Client: My target is a DUF1330 domain-containing protein from Actinomycetes: MTETLCVLLWAHPGQLDALAAYEDAVLELVPAHGGRVLSRVRRLVADDGGTPAADGQPHEVQVIEIPDDDALAAYLADPRRTALTADRDRAVARTEILRTARVV

The starting nanobody, numbered sequentially along its chain, is: QVQLQESGGGLVAAGGSLRLSCAASGNTDNVIGYGWYRQAPGKERELVASIDDAGEIYYADSVKGRFTISRDNAKNTVYLAMASLKPEDTAVYYCAALVLPPGSPNPNILLLRFYWGQGTQVTVSS

Folding the sequences together gives this model.
């Protein structure tokens, strides 16, 4: 039925605000594909200058519902999303999408 | 891994036509969409046309009616037929593939990736 996804995002060095802005724009498209954003959280960043992707921890985590794999593919390939590839390349170092089972 | 190789660029007079090709190789099973992008000097790369796995096609307003995207699945090749070319179409054109493969060893982790070709120059003279 509906799928619950956990999206893990890593920013390029110094690009946390750019990642947040890019994700603000593309997450607005999720409802157009029958989904909704259940939660969106951002890693608290210490002043010690934490390293990007090298420490292995994501910078942002999102929990999203979507109807099925076809809807997920359509969201990811939506031209309103893919038109923002310059912003994405600047901000996002890595994206992982975990298929999950909702517990609560 | 997906490798993309563009070809078909060149110099053409305004009003002319070109057909760009993008040959995809490697592990293309998990491609969910292809796109053509262009970048003029000093400008950001912009989406020109795309075609997804469901066959949905998009064109930027600046090229609608003049450009046609198509794909040949047997050849793993995506095309951009460009007609009525204008000097403002001058740019490096890039093919891109959006890929969503399952991870290994855990296939419930999907690894979203964009792959880019090297680009092909299109120059439209007055």
């Amino acid at each position: 039925m509906t799928e619950t996804l956990c999206v893990l995002l890593w920013a390029h060095p110094g690009q946390l605000d750019a990642l947040a802005a890019y994700e603000d724009a593309v997450l607005e498209l999720v409802p157009a594909h029958g989904g909704r954003v259940l939660s969106r959280v951002r890693r608290l960043v210490a002043d010690d200058g934490g390293t990007p992707a090298a420490d292995g921890q994501p910078h942002e985590v999102q929990v999203i519902e979507i109807p099925d794999d076809d809807a997920l593919a359509a969201y990811l390939a939506d031209p309103r999303r893919t038109a923002l590839t310059a912003d994405r390349d600047r901000a996002v170092a890595r994206t992982e999408i975990l298929r999950t089972a909702r517990v609560v | 891994q997906v490798q993309l190789q563009e070809s078909g660029g060149g110099l053409v007079a305004a009003g002319g036509s070109l057909r760009l090709s993008c040959a995809a190789s490697g592990n293309t099973d998990n491609v969910i969409g292809y796109g053509w992008y262009r970048q003029a000097p000093g400008k950001e790369r912009e989406l020109v046309a795309s075609i997804d796995d469901a066959g949905e096609i998009y064109y930027a307003d600046s090229v609608k009616g003049r450009f046609t995207i198509s794909r040949d699945n047997a050849k793993n090749t995506v095309y951009l037929a460009m007609a009525s070319l204008k000097p403002e179409d001058t740019a490096v054109y890039y093919c891109a593939a959006l890929v969503l493969p399952p991870g290994s060893p855990n296939p419930n982790i999907l690894l979203l990736r964009f792959y880019w070709g090297q680009g092909t120059q299109v120059t439209v003279s007055s």

How does it sit?

Consultant: Every structure and outcome here comes from a computational model, not an assay. The binder's CDR3 runs along a target strand, with N108 and L110 making backbone hydrogen bonds to the target's R99 and I97. The binder's I32, L98, L100 and L112 gather around the target's helical L76, while framework residues cover the target from P79 to T85. We compare each mutant with the parent sequence, the best design so far. Edited residues are always the binder's, and the partners they touch are the target's.

Client: Y58 rests on P79, and N108 pairs with R99. Tell me plainly whether Y58G with N108S should help or harm binding.

Consultant: It is predicted to harm it badly. No reliable binding arrangement emerges. Glycine removes the ring covering P79, which may matter, but either edit could be responsible.

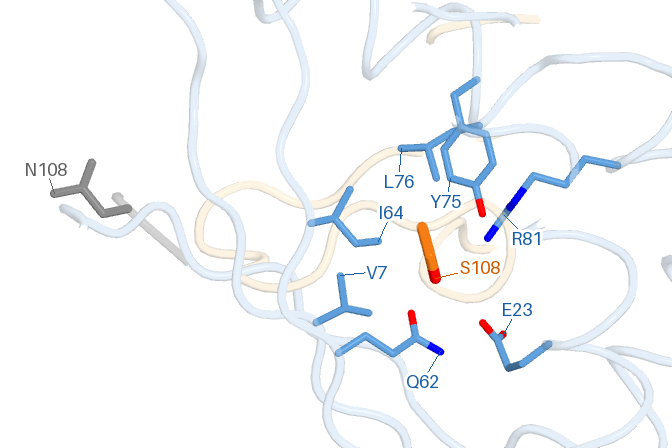
N108S overlaid on the parent's pose near Y75, L76 and R81, with the old side chain gray, the new one orange and target residues blue. Each close-up shows one of several predicted models, with close polar atoms joined by dashes; a bond that most other predictions lack is treated as absent in the text.

Client: L98, L100 and L112 all touch L76, and L110 lies against I97 and R99. Are L98W, L100F, L110Y and L112G together predicted to strengthen or weaken binding?

Consultant: To weaken it greatly, leaving the placement uncertain. Three added rings and a deleted side chain probably disturb too much of the hydrophobic cluster at once.

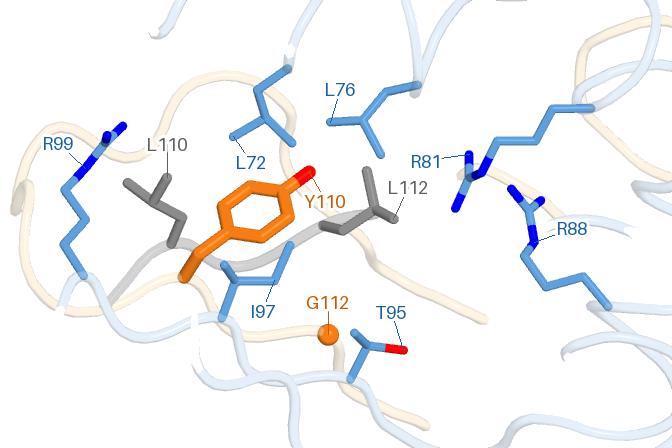
L110Y and L112G with L76, I97 and R99.

Client: L110 pairs with I97, and L112 touches L76 and T95. Does L110V with L112F lose or gain affinity?

Consultant: Neither, by the prediction, so the parent sequence stays. V110 keeps the backbone bond and reaches L72, while F112 contacts L76, R81, R88 and I97. Lost packing elsewhere, including I32 on L76, may offset those gains.

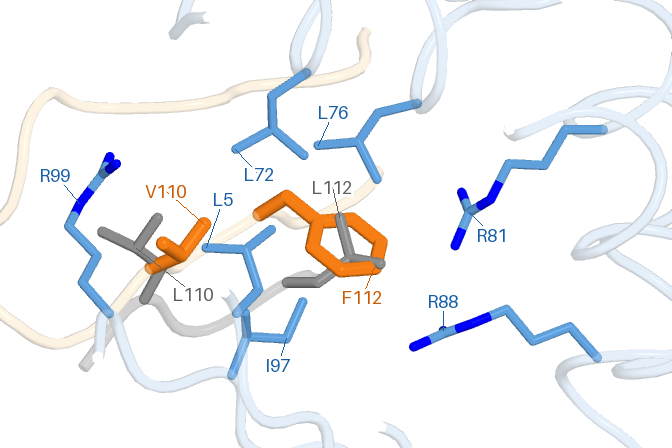
L110V and L112F with L72, L76, R88 and I97.

Client: I32 sits on A73 and L76, S50 grazes P79, D52 grazes A77, and I109 meets E96 and L98. Do I32V, S50M, D52S and I109V help or harm?

Consultant: They do severe harm to predicted binding, and the model cannot place the binder with confidence. Both valines trim hydrophobic surface and methionine might crowd the helix, but the cause is unresolved.

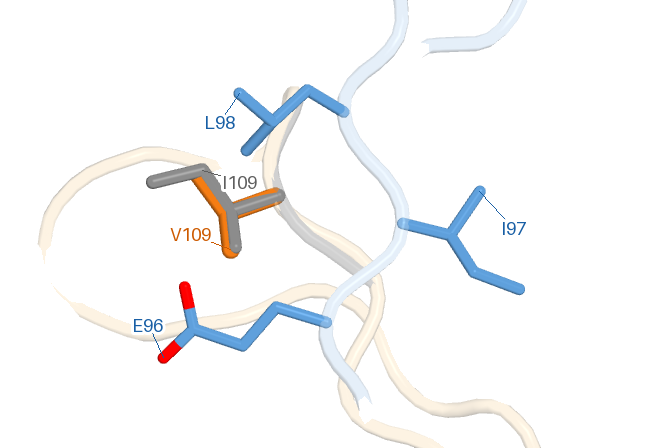
I109V with E96, I97 and L98.

Client: I32 touches A73 and L76, and L111 touches E96. Would I32F with L111K strengthen or weaken binding?

Consultant: It is predicted to weaken it. F32 adds A77 and K111 still meets E96, but the binder's L98 and L112 lose L76, and L100 loses L72. The ring may be wedging its neighbors off the helix.

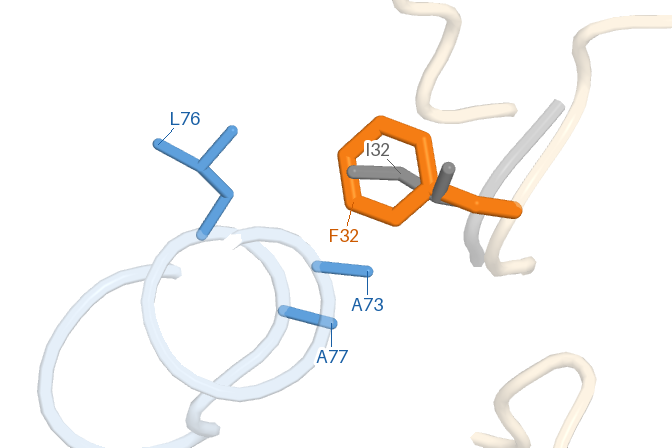
I32F with A73, L76 and A77.

Client: I32, L98 and L112 share L76, with L111 on E96. Is affinity lost or gained with I32V, L98M, L111I and L112T?

Consultant: A great deal is lost in the model, which finds no dependable pose. Reshaping three side chains around L76 plausibly loosens the fit.

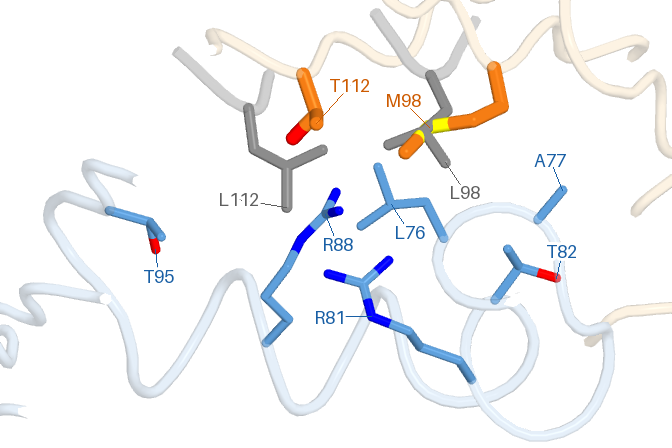
L112T and L98M with L76, A77 and T95.

Client: L100 and L112 touch L76, N108 pairs with R99, and I109 lies on E96 and L98. Do L100Q, N108D, I109V and L112A help or harm?

Consultant: They are expected to harm binding greatly, and no convincing complex forms. Polar glutamine and small alanine likely cover the nonpolar patch poorly.

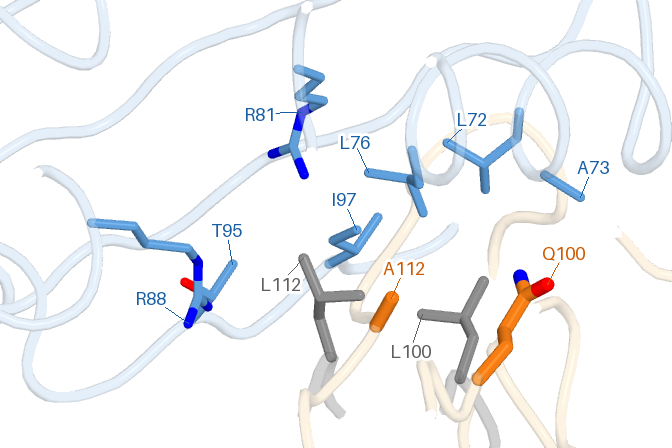
L112A and L100Q overlaid on the parent's pose near L72, L76 and I97.

Client: S50 skims P79, N108 meets R99, L111 meets E96, and F114 covers T82 and T85. Do S50N, N108D, L111N and F114W strengthen or weaken binding?

Consultant: Predicted binding is much weaker. D108 keeps the backbone bond but forms no salt bridge with R99, N111 only brushes the strand, and W114 trades T85 for R88. Thinner packing along the strand may contribute.

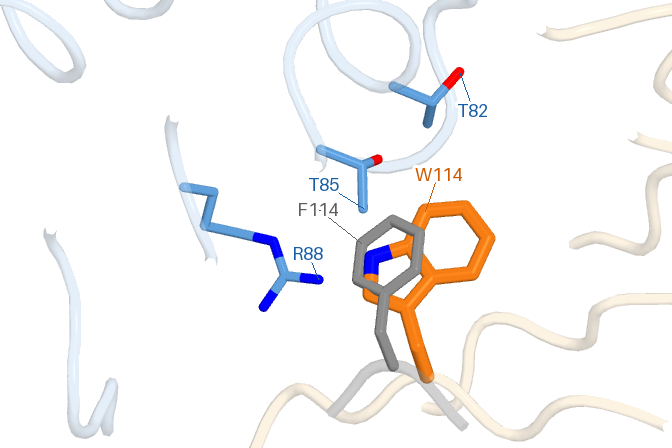
F114W with T82, T85 and R88.

Client: L100 covers L72 and L76, and L110 covers I97 and R99. Does L100Y with L110K lose or gain affinity?

Consultant: Its computed affinity falls steeply, with no trustworthy pose. Lysine would put a positive charge beside R99 at a hydrophobic position, a plausible cause, though the pair doesn't isolate it.

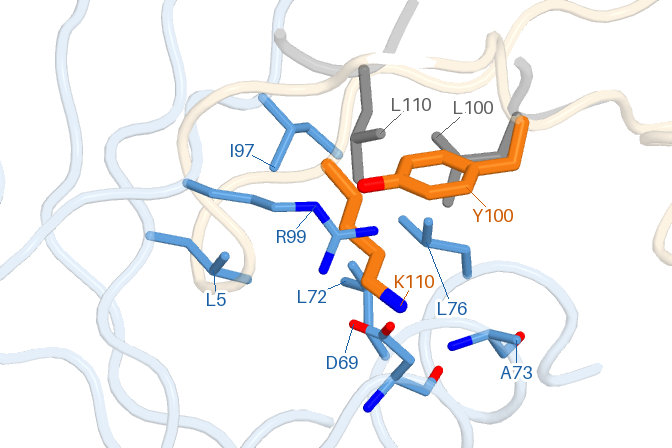
L110K and L100Y overlaid on the parent's pose near L72, I97 and R99.

Client: S50 is near P79, N108 and I109 follow the strand, and F114 covers T82 and T85. Do S50L, N108D, I109F and F114N help or harm?

Consultant: The prediction is serious harm, and the binder's position is uncertain. Losing the ring over the two threonines is one possible reason.

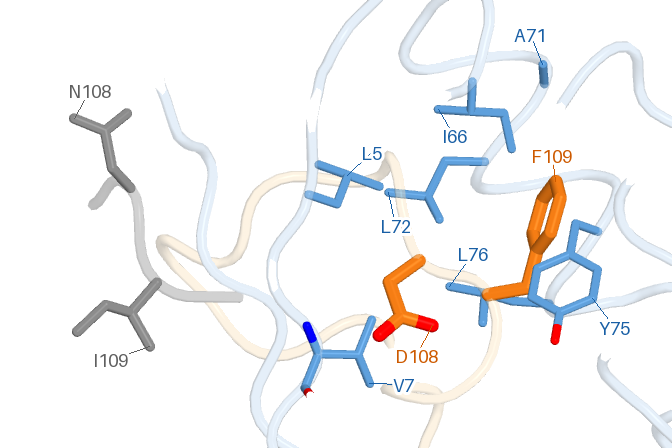
I109F and N108D overlaid on the parent's pose near L5, L72 and L76.

Client: D53 has no steady partner, and F114 lies on T82 and T85. Does D53W with F114Y strengthen or weaken binding?

Consultant: It is predicted to strengthen it, and this mutant becomes the parent sequence. W53 packs against D70 and A73, and Y114 against T85 and R88. Replacing an acid near D70 with a broad ring probably suits that helix, although the edits share the credit.

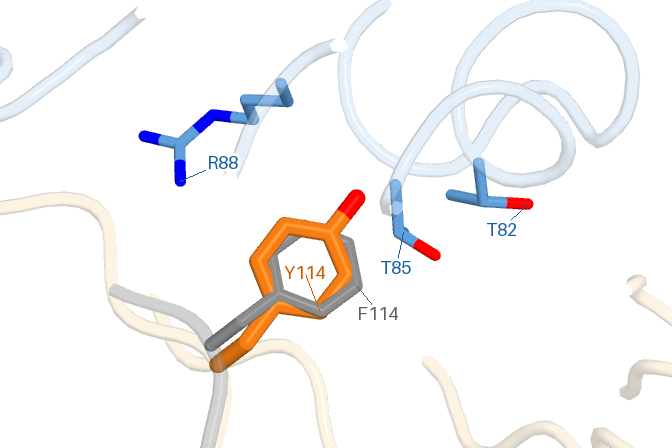
F114Y with T82, T85 and R88.

Client: Now N108 meets R99, L111 meets E96, L112 meets L76, and Y114 meets T85 and R88. Do N108R, L111M, L112T and Y114M lose or gain affinity?

Consultant: They lose predicted affinity. M114 hardly reaches T85, the binder's Y37 stops packing there, and its R45 loses a salt bridge to D89. A ring at 114 may support that whole edge.

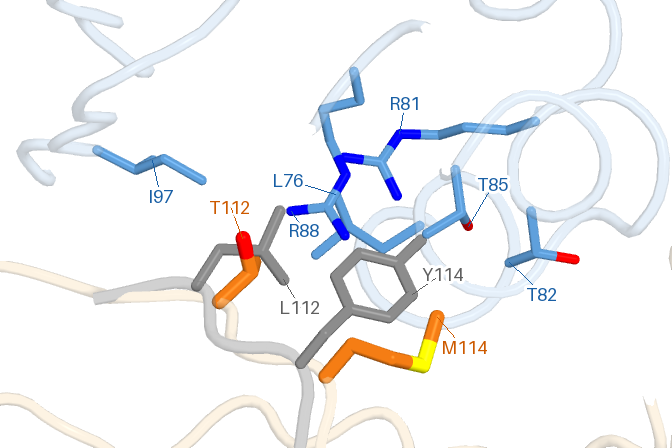
L112T and Y114M with L76, T85 and R88.

Client: W53 covers D70 and A73, L98 and L112 touch L76, and L110 pairs with I97. Do W53R, L98Q, L110F and L112I help or harm?

Consultant: They harm modelled binding considerably. R53 makes a salt bridge to D70 and Q98 hydrogen-bonds to L76's backbone, but packing on A73 and A77 goes, as does Y114's on T85. The polar bonds apparently don't repay the lost nonpolar contact.

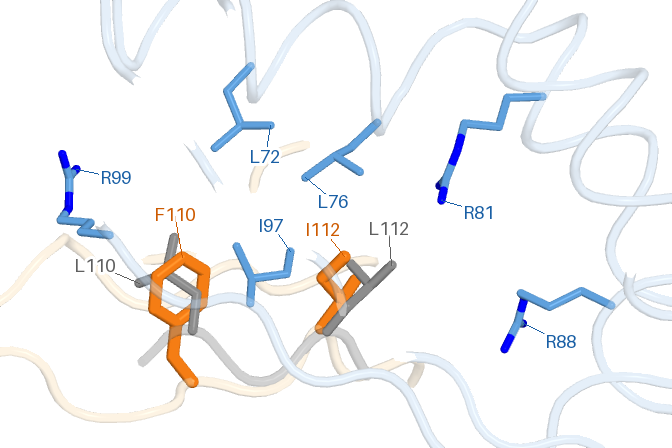
L110F and L112I with L76, I97 and R99.

Client: I32 touches A73 and L76, P107 brushes R99, N108 pairs with it, and L111 touches E96. Do I32W, P107D, N108Y and L111S strengthen or weaken binding?

Consultant: They are predicted to weaken it sharply. S111 hydrogen-bonds to E96, but W32 keeps only A73, and Y108 and L110 no longer pack on R99. Both helix and strand seem less well covered.

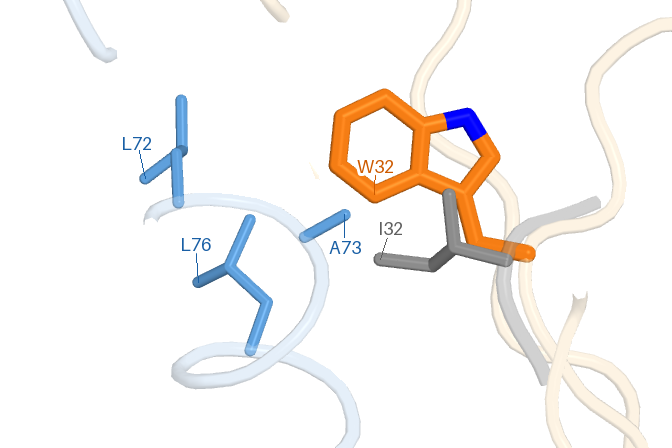
I32W with L72, A73 and L76.

Client: G33 has no steady contact, L100 touches L72 and L76, L111 touches E96, and L112 touches L76. Do G33A, L100Y, L111K and L112F lose or gain affinity?

Consultant: They gain predicted affinity, and all four enter the parent sequence. Y100 hydrogen-bonds to D69 and spreads over L72, A73 and L76, while F112 reaches L76, R81, R88 and I97. A33 just grazes A77, and K111 has no steady partner. The rings probably fill the site better, though each has appeared before without a gain, so context matters.

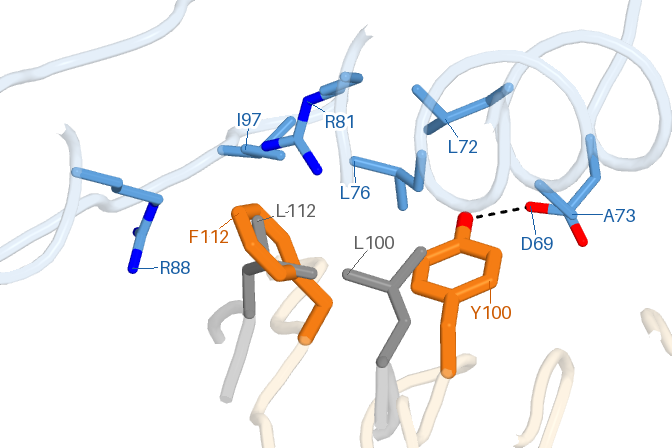
L112F and L100Y with D69, L76, R88 and I97.

Client: Y58 rests on P79, I109 skims the strand, L110 covers I97 and R99, and Y114 covers T82 and T85. Do Y58M, I109F, L110H and Y114S help or harm?

Consultant: They do major harm in the prediction. H110 keeps the backbone bond but loses its packing, S114 leaves the threonines for a hydrogen bond to D89, and the binder's R45 loses its bonds to T85. F109's added packing seems insufficient compensation.

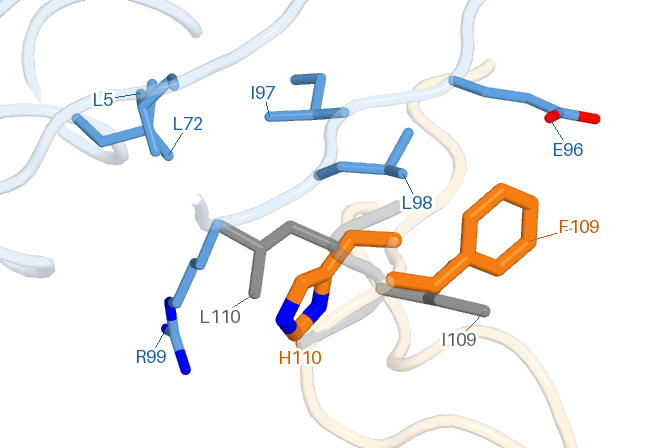
L110H and I109F with E96, I97 and R99.

Client: I32 now sits on A73 and A77, and P107's backbone bonds to R99. Does I32Y with P107M strengthen or weaken binding?

Consultant: It should weaken it greatly. Y32 keeps only A73, M107 has no steady contact, and Y100 loses D69. Bulk at 32 may displace Y100, or losing proline may slacken the loop.

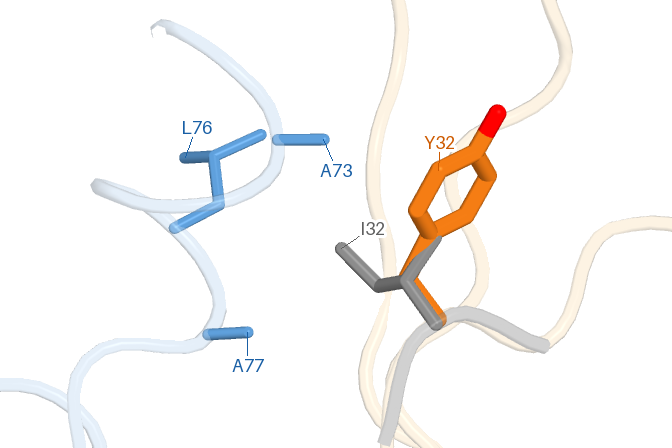
I32Y with A73, L76 and A77.

Client: Y100 spans D69 to L76, K111 is free, F112 reaches from L76 to I97, and Y114 covers T82 and T85. Do Y100H, K111G, F112L and Y114H lose or gain affinity?

Consultant: They lose computed affinity. H100 retains L72 and L76, L112 only L76, and H114 only T85. The smaller side chains likely leave the surface underfilled.

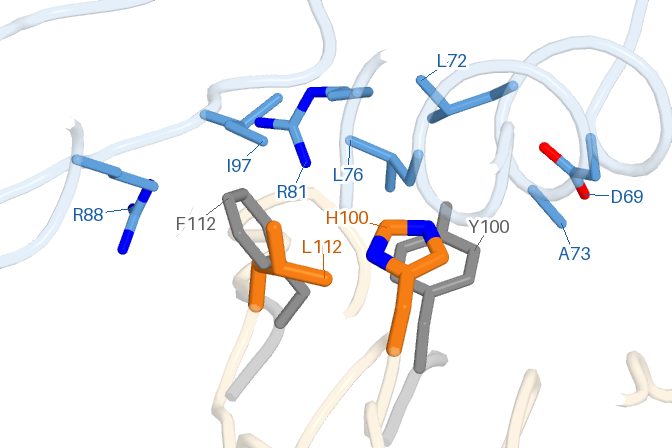
Y100H and F112L with D69, L76, R88 and I97.

Client: A33 grazes A77, Y58 covers P79, Y100 bonds to D69, and L110 pairs with I97. Do A33L, Y58R, Y100F and L110F help or harm?

Consultant: They are predicted to harm binding badly. L33 packs on A77, R58 keeps P79 and F110 adds L72, but F100 loses D69 and the binder's R45 loses A86. The missing hydroxyl or crowding could be responsible; the contacts don't settle it.

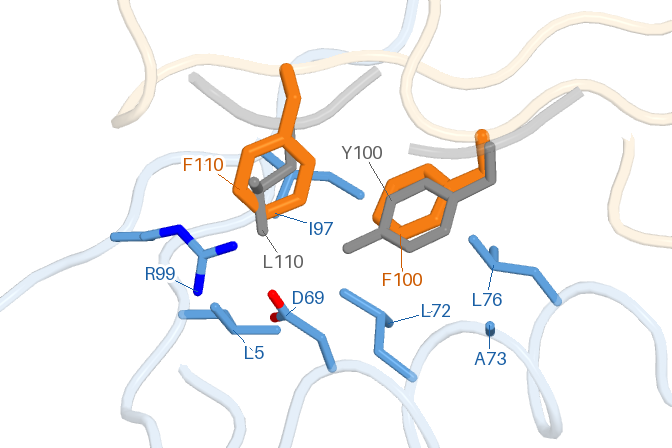
Y100F and L110F with D69, L72, I97 and R99.

Client: Which design is best overall?

Consultant: The one carrying G33A, D53W, L100Y, L111K, L112F and F114Y. It has a confidently modelled interface and is predicted to bind better than the start: QVQLQESGGGLVAAGGSLRLSCAASGNTDNVIAYGWYRQAPGKERELVASIDWAGEIYYADSVKGRFTISRDNAKNTVYLAMASLKPEDTAVYYCAALVYPPGSPNPNILKFRYYWGQGTQVTVSS

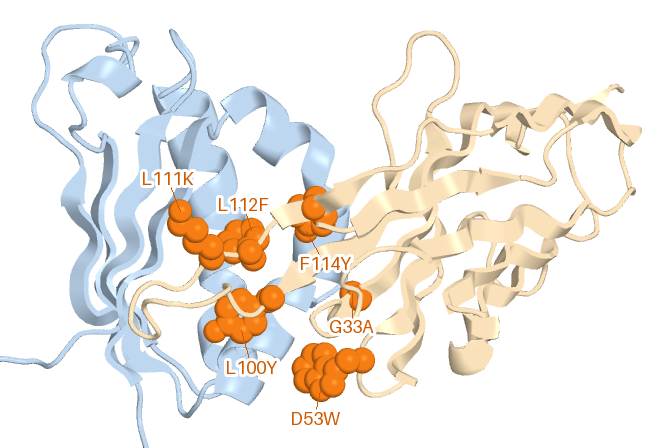
The whole final complex, with the target pale blue, the binder pale orange and the changed side chains as orange spheres.

Client: What does this target want from a binder?

Consultant: The predictions favor broad hydrophobic coverage of the target's helix from D69 to A77, with backbone pairing to its I97 and R99. On the binder, that means aliphatic I32 and L98, aromatic W53, tyrosine at 100 to reach the target's D69, and phenylalanine at 112 between helix and strand. Along the strand they favor keeping P107, N108 and a modest aliphatic residue at 110, while 111 can accept lysine. The binder's Y58 and Y114, with framework residues Y37, R45, L47 and W116, cover the target from P79 to D89.

They disfavor rings at 32, rings or charge at 110, small side chains at 112 and 114, and trading packing for isolated polar bonds. Every mutant combines edits, so these preferences are inferences.